Substitutions in a nanobody modelled against 7,8-dihydroneopterin aldolase

The target was 7,8-dihydroneopterin aldolase from an Oscillospiraceae bacterium.

Target sequence: MEECETMTSDRIIIKGLEIFAHHGVLPEEKRDGQYFYLDIELSVDLSAASVSDELGDTINYDEVCRIAGEVMTASVYDLIEKAAGEVCTALLKAFPTVEQVDLTLRKPSAPVCRKVDYAAVRLVRGRI

Starting nanobody, numbered sequentially along the chain: QVQLQESGGGLVQAGGSLRLSCAASGNIDDINFEGWYRQAPGKEREFVAGIDYLLPYYADSVKGRFTISRDNAKNTVYLQMNSLKPEDTAVYYCAAFGRGSDDAYWGQGTQVTVSS

Predicted structure:
Amino acid sequence: MEECETMTSDRIIIKGLEIFAHHGVLPEEKRDGQYFYLDIELSVDLSAASVSDELGDTINYDEVCRIAGEVMTASVYDLIEKAAGEVCTALLKAFPTVEQVDLTLRKPSAPVCRKVDYAAVRLVRGRI
Amino acid sequence: QVQLQESGGGLVQAGGSLRLSCAASGNIDDINFEGWYRQAPGKEREFVAGIDYLLPYYADSVKGRFTISRDNAKNTVYLQMNSLKPEDTAVYYCAAFGRGSDDAYWGQGTQVTVSS
Repeated sequence: MEECETMTSDRIIIKGLEIFAHHGVLPEEKRDGQYFYLDIELSVDLSAASVSDELGDTINYDEVCRIAGEVMTASVYDLIEKAAGEVCTALLKAFPTVEQVDLTLRKPSAPVCRKVDYAAVRLVRGRI
Repeated sequence: QVQLQESGGGLVQAGGSLRLSCAASGNIDDINFEGWYRQAPGKEREFVAGIDYLLPYYADSVKGRFTISRDNAKNTVYLQMNSLKPEDTAVYYCAAFGRGSDDAYWGQGTQVTVSS
């Protein structure tokens, strides 16, 4: 049996996508808002685009950022887990050729009792 | 390090329009998000509209009536308020958020009064 596509696990990477949104359980978080950051890795076969130099053979990362931003600001959720899940769902719907979304949502201003650089969730979502 | 100057408030009849301005000065390099908030008498401050980089967005109560825009050459954010209702009466505050939640900058506020 041939090993699967481990050598072809190409990724499109967006790191540090900054979005101002109002997610959180505290009333002041929902009222005032804060910056969130998305790190997004899309598993997608880039072999065709890497040869053809055709935009139509890849994923437009500007569209990825636009969709992620729209989802992050369309609703206010208590949990960053829920917000992250909605972004994953939207990206899988928007880009049929993406096999997996690996997404980290960082919340640097999370209201925790100790000094941290951020709190975050990481979701890995495939099509099945 | 960031100063915000609001203008454009006033008294207007229901159904009328006003345009608020918020001019930003100082060390604005750390600012991507700017927004408008309002506080009616006896109520908590609430979000009205914001602009994050190029993307405007709105509270449900003002969608379709208010439009936020930015003039980068003047470092000024505008709130065009149309079809005003008495429930829009409030002090309107301009806000800018630096990276890190502790760097919030607020204007002094401008009164908007909508008479029936």

All structures and binding outcomes described here were computed, and none was measured in an experiment.

Round 1. The substitutions p.Phe33Val, p.Asp52Trp, p.Tyr57Asp and p.Gly98Leu gave a nanobody predicted to bind far more weakly than the starting design, which served as the reference. In that design, CDR1 residue Phe33 packed against target Phe20 and Tyr35, and CDR3 residue Gly98 grazed the same tyrosine. In CDR2, Asp52 and Tyr57 each hydrogen-bonded to the backbone of target Phe20. The variant could not be placed reliably on the target, so its new contacts were unknown.

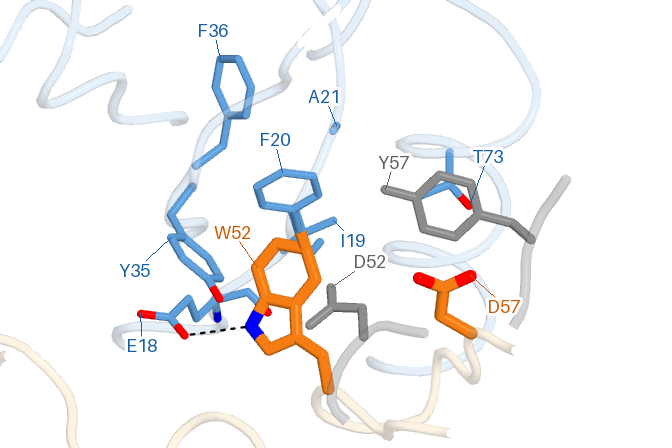
Substitutions p.Asp52Trp and p.Tyr57Asp near target Ile19, Phe20 and Thr73, with old side chains in gray, new ones in orange and target residues in blue. Each close-up shows one of several predicted models, with close polar atoms joined by dashes; the description keeps to bonds found in a majority of the models.

Round 2. Combining p.Tyr57His, p.Phe97Gln and p.Ser101Asn was predicted to make binding far weaker than in the reference. Phe97, in CDR3, had rested against target Phe20, Asp32 and Tyr35, while the backbone of Ser101 had bonded to target Ser109. Polar glutamine may have been a poor replacement for a ring beside two aromatic residues, but no dependable pose emerged to test that idea.

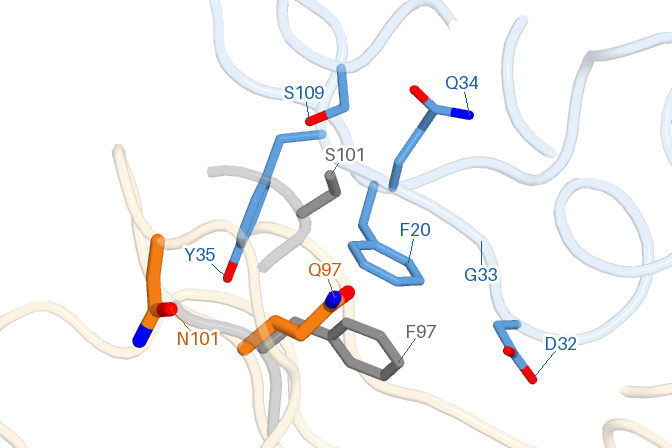
Substitutions p.Phe97Gln and p.Ser101Asn, laid onto the reference pose near target Phe20, Tyr35 and Ser109.

Round 3. A variant carrying p.Tyr57His, p.Gly98Asn, p.Arg99Lys and p.Ser101Arg was also predicted to bind far more weakly. In the reference, CDR3 residue Arg99 formed a salt bridge with target Glu18 and lay against target Tyr35. Lysine kept the charge but lacked the flat guanidinium group that can offer several hydrogen bonds. With four changes and an uncertain pose, its share of the loss was unknown.

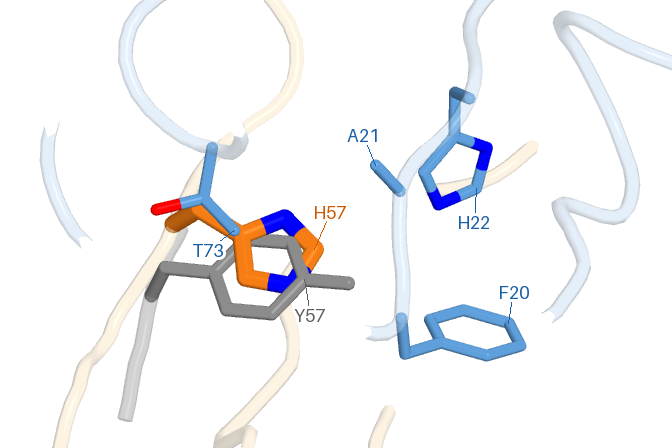
Substitution p.Tyr57His beside target Phe20, His22 and Thr73.

Round 4. With p.Phe33Met, p.Tyr57Leu, p.Arg99Leu and p.Gly100Thr, predicted binding again fell far below the reference. Gly100 had made no lasting contact, but the other changes removed two aromatic rings from the interface and the charge that paired with target Glu18. The model gave no trustworthy arrangement, and any of these losses could have contributed.

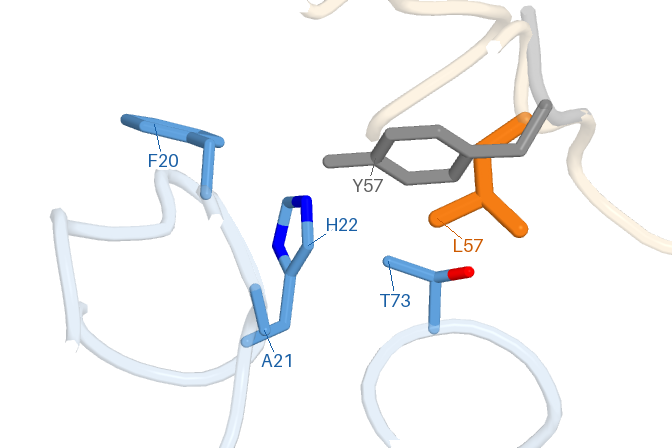
Substitution p.Tyr57Leu, laid onto the reference pose beside target Phe20, His22 and Thr73.

Round 5. The set p.Asn32Asp, p.Phe97Met and p.Gly98Arg was predicted to bind far more weakly. CDR1 residue Asn32 had hydrogen-bonded to target Glu18 and packed against target Tyr35. Aspartate would have put a negative charge beside that glutamate, while methionine removed the ring at position 97. Both were plausible costs, although the pose was too uncertain to confirm either.

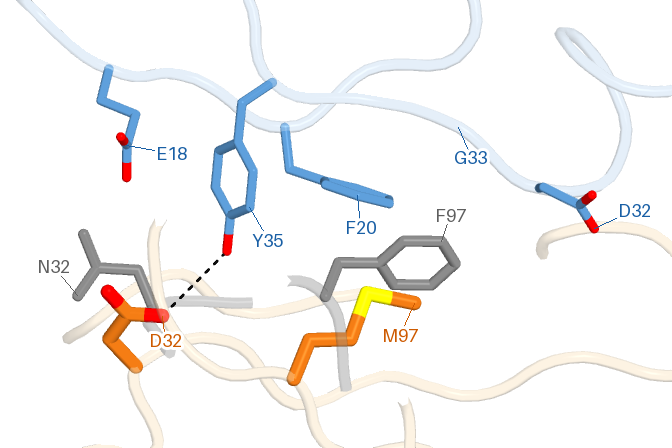
Substitutions p.Phe97Met and p.Asn32Asp among target Glu18, Phe20, Asp32 and Tyr35.

Round 6. Far weaker binding was predicted for p.Asn32Tyr, p.Asp52Lys, p.Tyr57Asp and p.Arg99His together. These changes disturbed the nanobody's contacts all along the target strand from Glu18 to Phe20. Histidine, mostly uncharged at neutral pH, was unlikely to replace the salt bridge made by Arg99. No reliable pose was found.

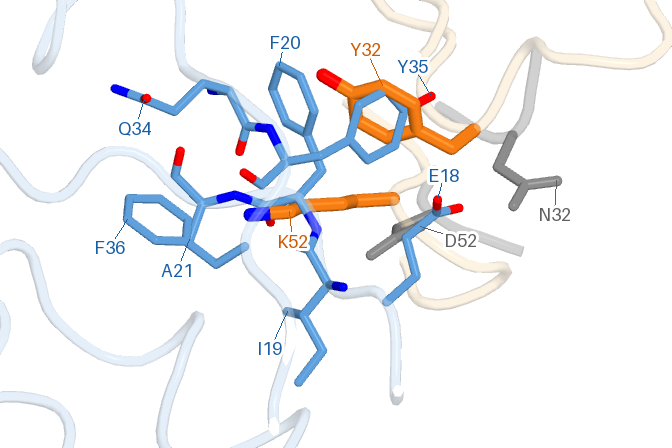
Substitutions p.Asp52Lys and p.Asn32Tyr, laid onto the reference pose near target Glu18, Ile19, Phe20 and Tyr35.

Round 7. Introducing p.Asp52Asn, p.Tyr57Pro and p.Ser101Thr produced a variant predicted to bind far more weakly, and the starting design remained the reference. Proline could not reproduce the hydrogen bond from Tyr57 to the backbone of target Phe20, and it may also have distorted the chain at CDR2. The variant had no well-defined placement, so this remained conjecture.

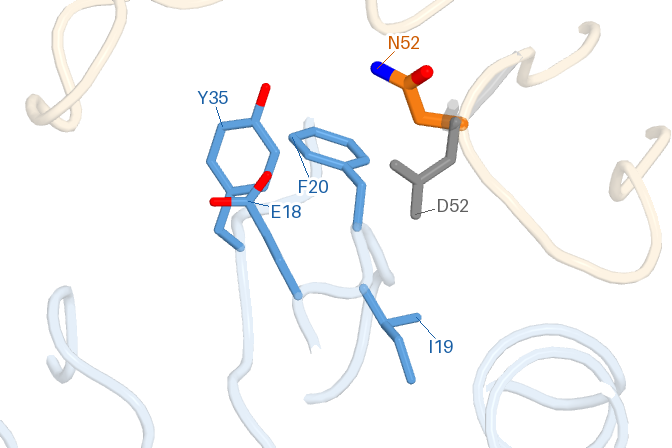
Substitution p.Asp52Asn, laid onto the reference pose beside target Glu18, Ile19 and Phe20.

Round 8. The combination p.Asp52Gln, p.Tyr57Asn, p.Ser101Thr and p.Asp102Arg was predicted to bind more tightly and became the reference. Gln52 kept the packing against target Ile19 and Phe20, and it hydrogen-bonded to the backbones of both Glu18 and Phe20, where aspartate had bonded only to Phe20. A longer amide that both donates and accepts hydrogen bonds plausibly suited this strand. In CDR3, Arg102 reached target Ser109, whereas Asp102 had made no steady contact. Nanobody Tyr53 also gained a hydrogen bond to target Glu18. Meanwhile Asn57 only brushed target His22 and Thr73, and Thr101 lost the bond to Ser109, so the original contacts at those two positions were dispensable in this setting. No single substitution could be credited with the gain.

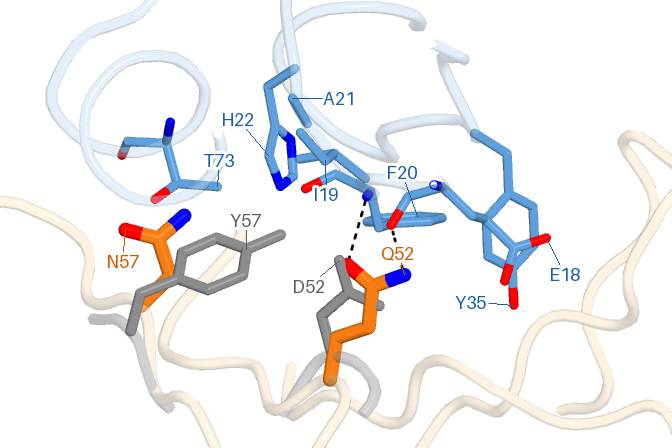
Substitutions p.Asp52Gln and p.Tyr57Asn near target Glu18, Ile19, Phe20, His22 and Thr73.

Round 9. Adding p.Phe33Val, p.Tyr53Gln, p.Arg99Asp and p.Arg102Ser led to a prediction of far weaker binding than the new reference. Tyr53 and Arg99 had both engaged target Glu18, and aspartate at position 99 would have turned an attraction into a likely repulsion. The changes also shrank the side chains facing target Phe20 and Ser109. Without a credible pose, these effects could not be separated.

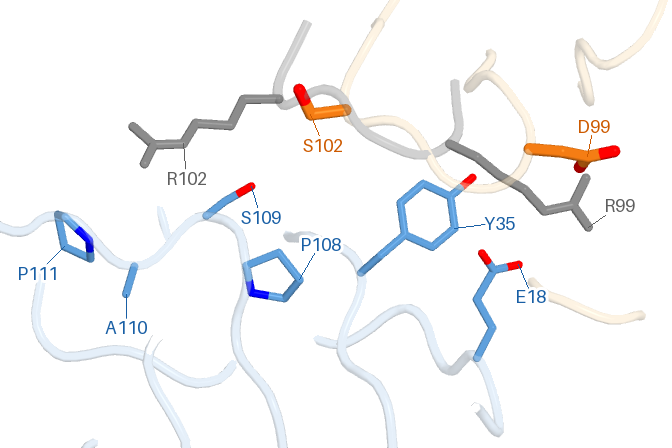
Substitutions p.Arg102Ser and p.Arg99Asp, laid onto the reference pose near target Glu18, Tyr35 and Ser109.

Round 10. The variant with p.Phe97His, p.Arg99Ile and p.Arg102Asn was predicted to bind far more weakly. His97 still packed against target Phe20 and Tyr35 but no longer against target Asp32. Ile99 scarcely reached target Glu18 and formed no salt bridge. The bonds from nanobody Asn32 to target Tyr35 and from nanobody Tyr53 to target Glu18 also disappeared. Asn102 made new hydrogen bonds to target Ser109 and the Tyr35 backbone, but gains at the edge apparently could not offset losses at the centre.

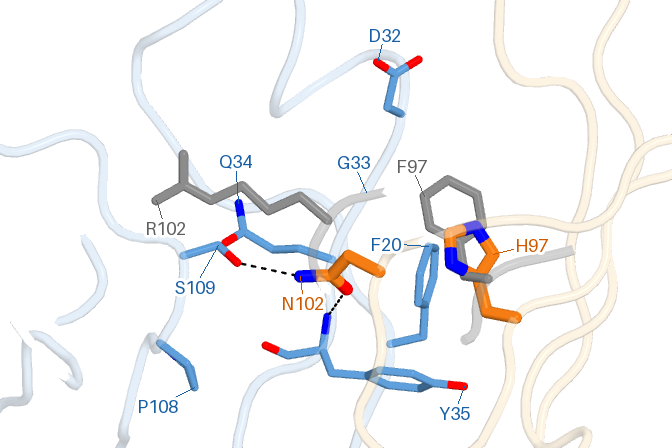
Substitutions p.Phe97His and p.Arg102Asn near target Phe20, Asp32, Gln34, Tyr35 and Ser109.

Round 11. Tighter binding was predicted for p.Tyr53Asp, p.Gly98Asp and p.Asp103Gly, and all three were carried into the reference. Their own contacts did not explain the gain. Asp53 gave up the hydrogen bond to target Glu18, Asp98 grazed target Tyr35 just as glycine had, and position 103 made no steady contact before or after. However, nanobody Arg99 now packed against target Tyr35, and Arg102 moved from target Ser109 to Pro108, packing against it and bonding to its backbone. The benefit may have come indirectly, through a change in how CDR3 sat.

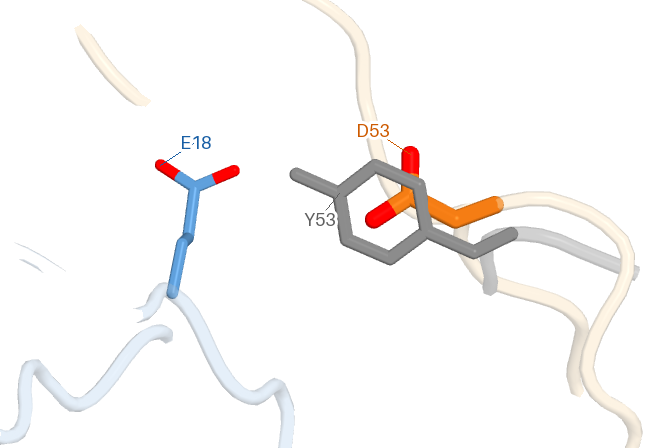
Substitution p.Tyr53Asp near target Glu18.

Round 12. The single substitution p.Asn32Gly was predicted to tighten binding, and the variant became the reference. Gly32 kept the backbone hydrogen bond to target Tyr35 but lost the packing against that residue and the hydrogen bond to target Glu18. Nanobody Gln52 then gained its own hydrogen bond to the Glu18 side chain. Removing the asparagine side chain may have made room for this pairing, or glycine may have let CDR1 adopt an easier backbone conformation.

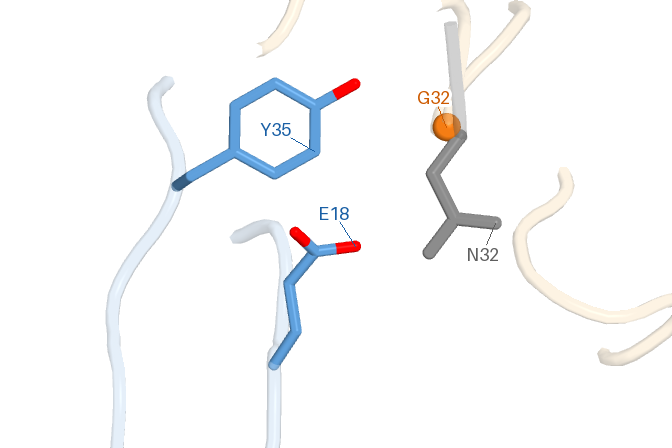
Substitution p.Asn32Gly beside target Glu18 and Tyr35.

Round 13. Together, p.Gln52Val, p.Asn57Gln, p.Asp98Tyr and p.Arg99Tyr were predicted to bind far more weakly than the reference. Val52 lost all the hydrogen bonds that glutamine had made to target Glu18 and Phe20. Tyr99 lay against Glu18 without a salt bridge, Tyr98 only grazed target Tyr35, and nanobody Gly32 lost its backbone bond to that tyrosine. Gln57 did bond to the target Phe20 backbone and pack against Thr73, but this was evidently not enough. Stripping Glu18 of both polar partners was a likely cause of the loss.

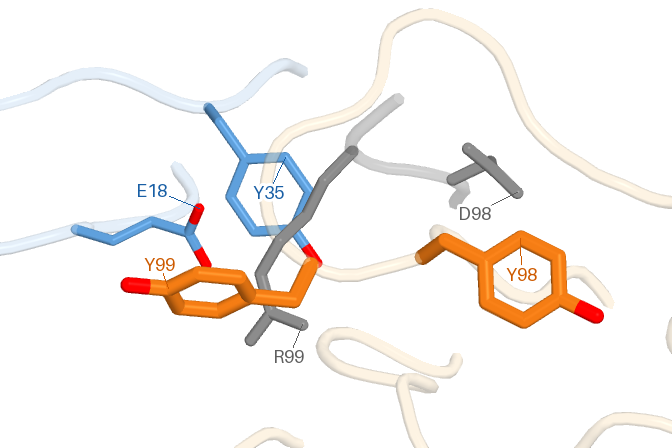
Substitutions p.Arg99Tyr and p.Asp98Tyr beside target Glu18 and Tyr35.

Round 14. On its own, p.Gly32Leu gave a design predicted to bind more weakly, so glycine was retained. Leu32 preserved the backbone bond to target Tyr35 and added packing against target Glu18 and Tyr35, yet nanobody Gln52 lost its hydrogen bond to the Glu18 side chain. That bond had thus been present with glycine and absent with either asparagine or leucine. The pattern suggested that a side chain at position 32 interfered with a more useful interaction.

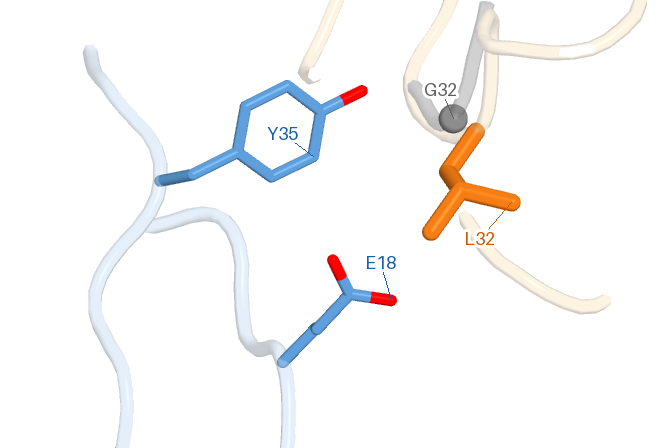
Substitution p.Gly32Leu beside target Glu18 and Tyr35.

Round 15. Weaker binding than the reference was predicted for p.Phe33Val, p.Pro56Thr, p.Phe97His and p.Arg102Tyr. Val33 and His97 both stayed against target Phe20 and Tyr35 and kept their backbone bonds, although His97 lost contact with target Asp32. Tyr102 packed against target Tyr35 and Pro108 without the hydrogen bond that arginine had made. CDR2 position 56 had no steady contact in either form, while its neighbours Leu55 and Asn57 gained some packing. The smaller side chains at 33 and 97 may have covered the target's aromatic surface less well.

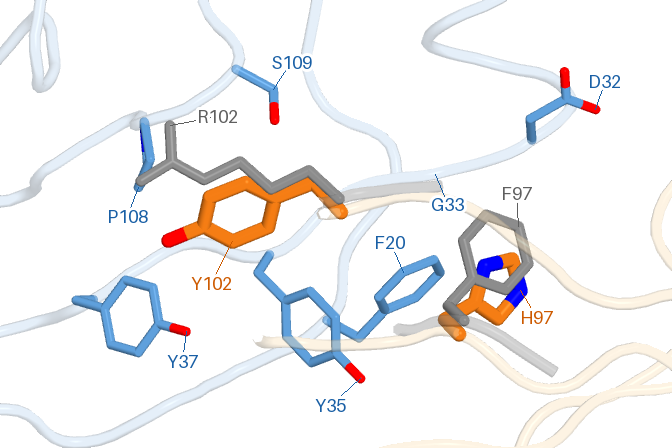
Substitutions p.Phe97His and p.Arg102Tyr near target Phe20, Asp32, Tyr35 and Pro108.

Round 16. A design with p.Phe33Tyr, p.Asn57Ser, p.Phe97Tyr and p.Arg102Thr was predicted to bind far more weakly. Both tyrosines kept the packing against target Phe20 and Tyr35, and Tyr97 traded packing against target Asp32 for a hydrogen bond to its backbone. Ser57 lost a faint contact with target Thr73, and Thr102 let go of target Pro108. These modest changes did not account for so large a drop. One possibility was the cost of burying two hydroxyl groups in a closely packed region.

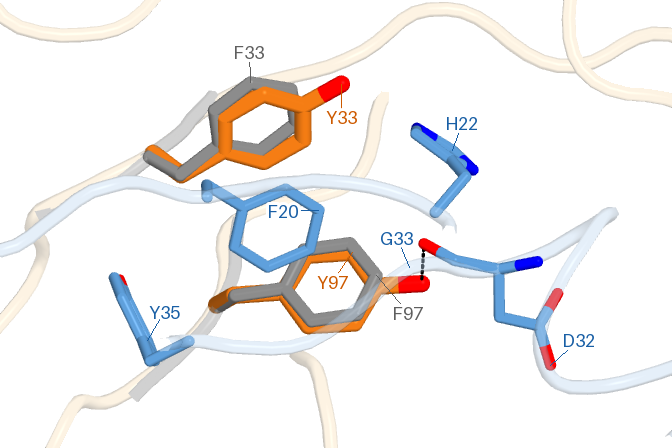
Substitutions p.Phe97Tyr and p.Phe33Tyr among target Phe20, His22, Asp32 and Tyr35.

Round 17. With p.Arg102Gly alone, the nanobody was predicted to bind about as tightly as the reference, which was kept. Glycine lost both the packing against target Pro108 and the hydrogen bond to its backbone, and only skimmed target Ser109. Those contacts therefore seemed to contribute little overall, perhaps because ordering a long, flexible arginine cost about as much as it returned.

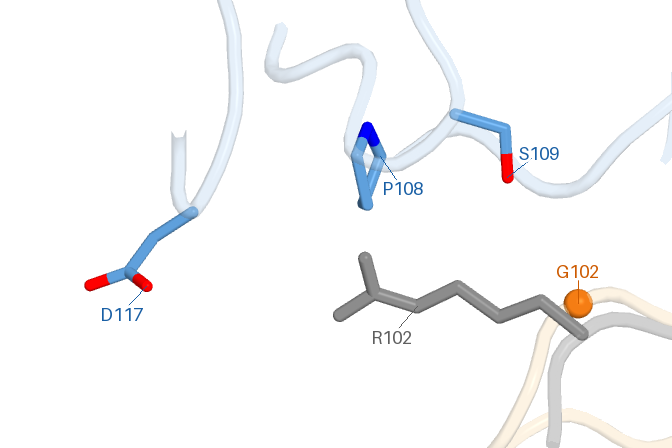
Substitution p.Arg102Gly near target Pro108, Ser109 and Asp117.

The best design was the reference established in round 12. It carried p.Asn32Gly, p.Asp52Gln, p.Tyr53Asp, p.Tyr57Asn, p.Gly98Asp, p.Ser101Thr, p.Asp102Arg and p.Asp103Gly. Its interface was modelled with confidence, and it was predicted to bind far more tightly than the starting nanobody.

Final sequence: QVQLQESGGGLVQAGGSLRLSCAASGNIDDIGFEGWYRQAPGKEREFVAGIQDLLPNYADSVKGRFTISRDNAKNTVYLQMNSLKPEDTAVYYCAAFDRGTRGAYWGQGTQVTVSS

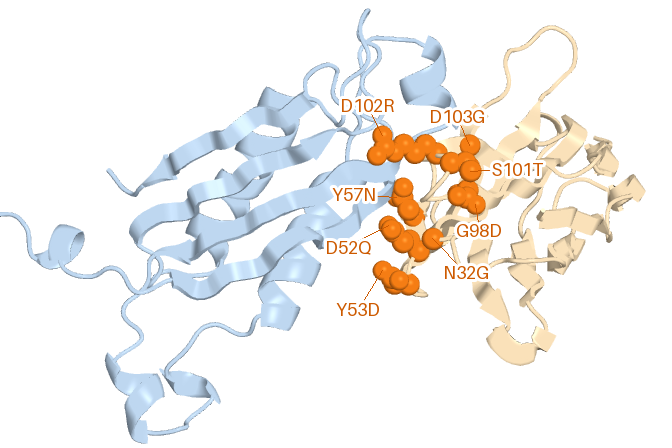
The whole final complex, with the target in pale blue, the nanobody in pale orange and side chains that differ from the start as orange spheres.

The predictions favored a binder that covered target Phe20 and Tyr35 with phenylalanines at positions 33 and 97 and met Tyr35 with backbone hydrogen bonds from positions 32, 33 and 97. Along the target strand from Glu18 to Phe20, they favored polar partners: glutamine at 52 for hydrogen bonds and arginine at 99 for a salt bridge to Glu18. Every variant that replaced Phe33, Phe97, Gln52 or Arg99 was predicted to bind more weakly, although each carried other changes too. The clearest single preference was for glycine at 32, over both asparagine and leucine.

The nanobody framework supplied the rest of the modelled interface. Glu44 formed a salt bridge with target Arg31, Arg45 and Tyr37 engaged target Asp32, and Phe47 packed against target His22, though none of these positions was varied. At the edge, position 102 tolerated glycine, and position 57 did not need its original aromatic ring. The predictions argued against bulk at 32, against losing the polar partners of target Glu18, and, less certainly, against smaller or more polar side chains in place of the two central phenylalanines.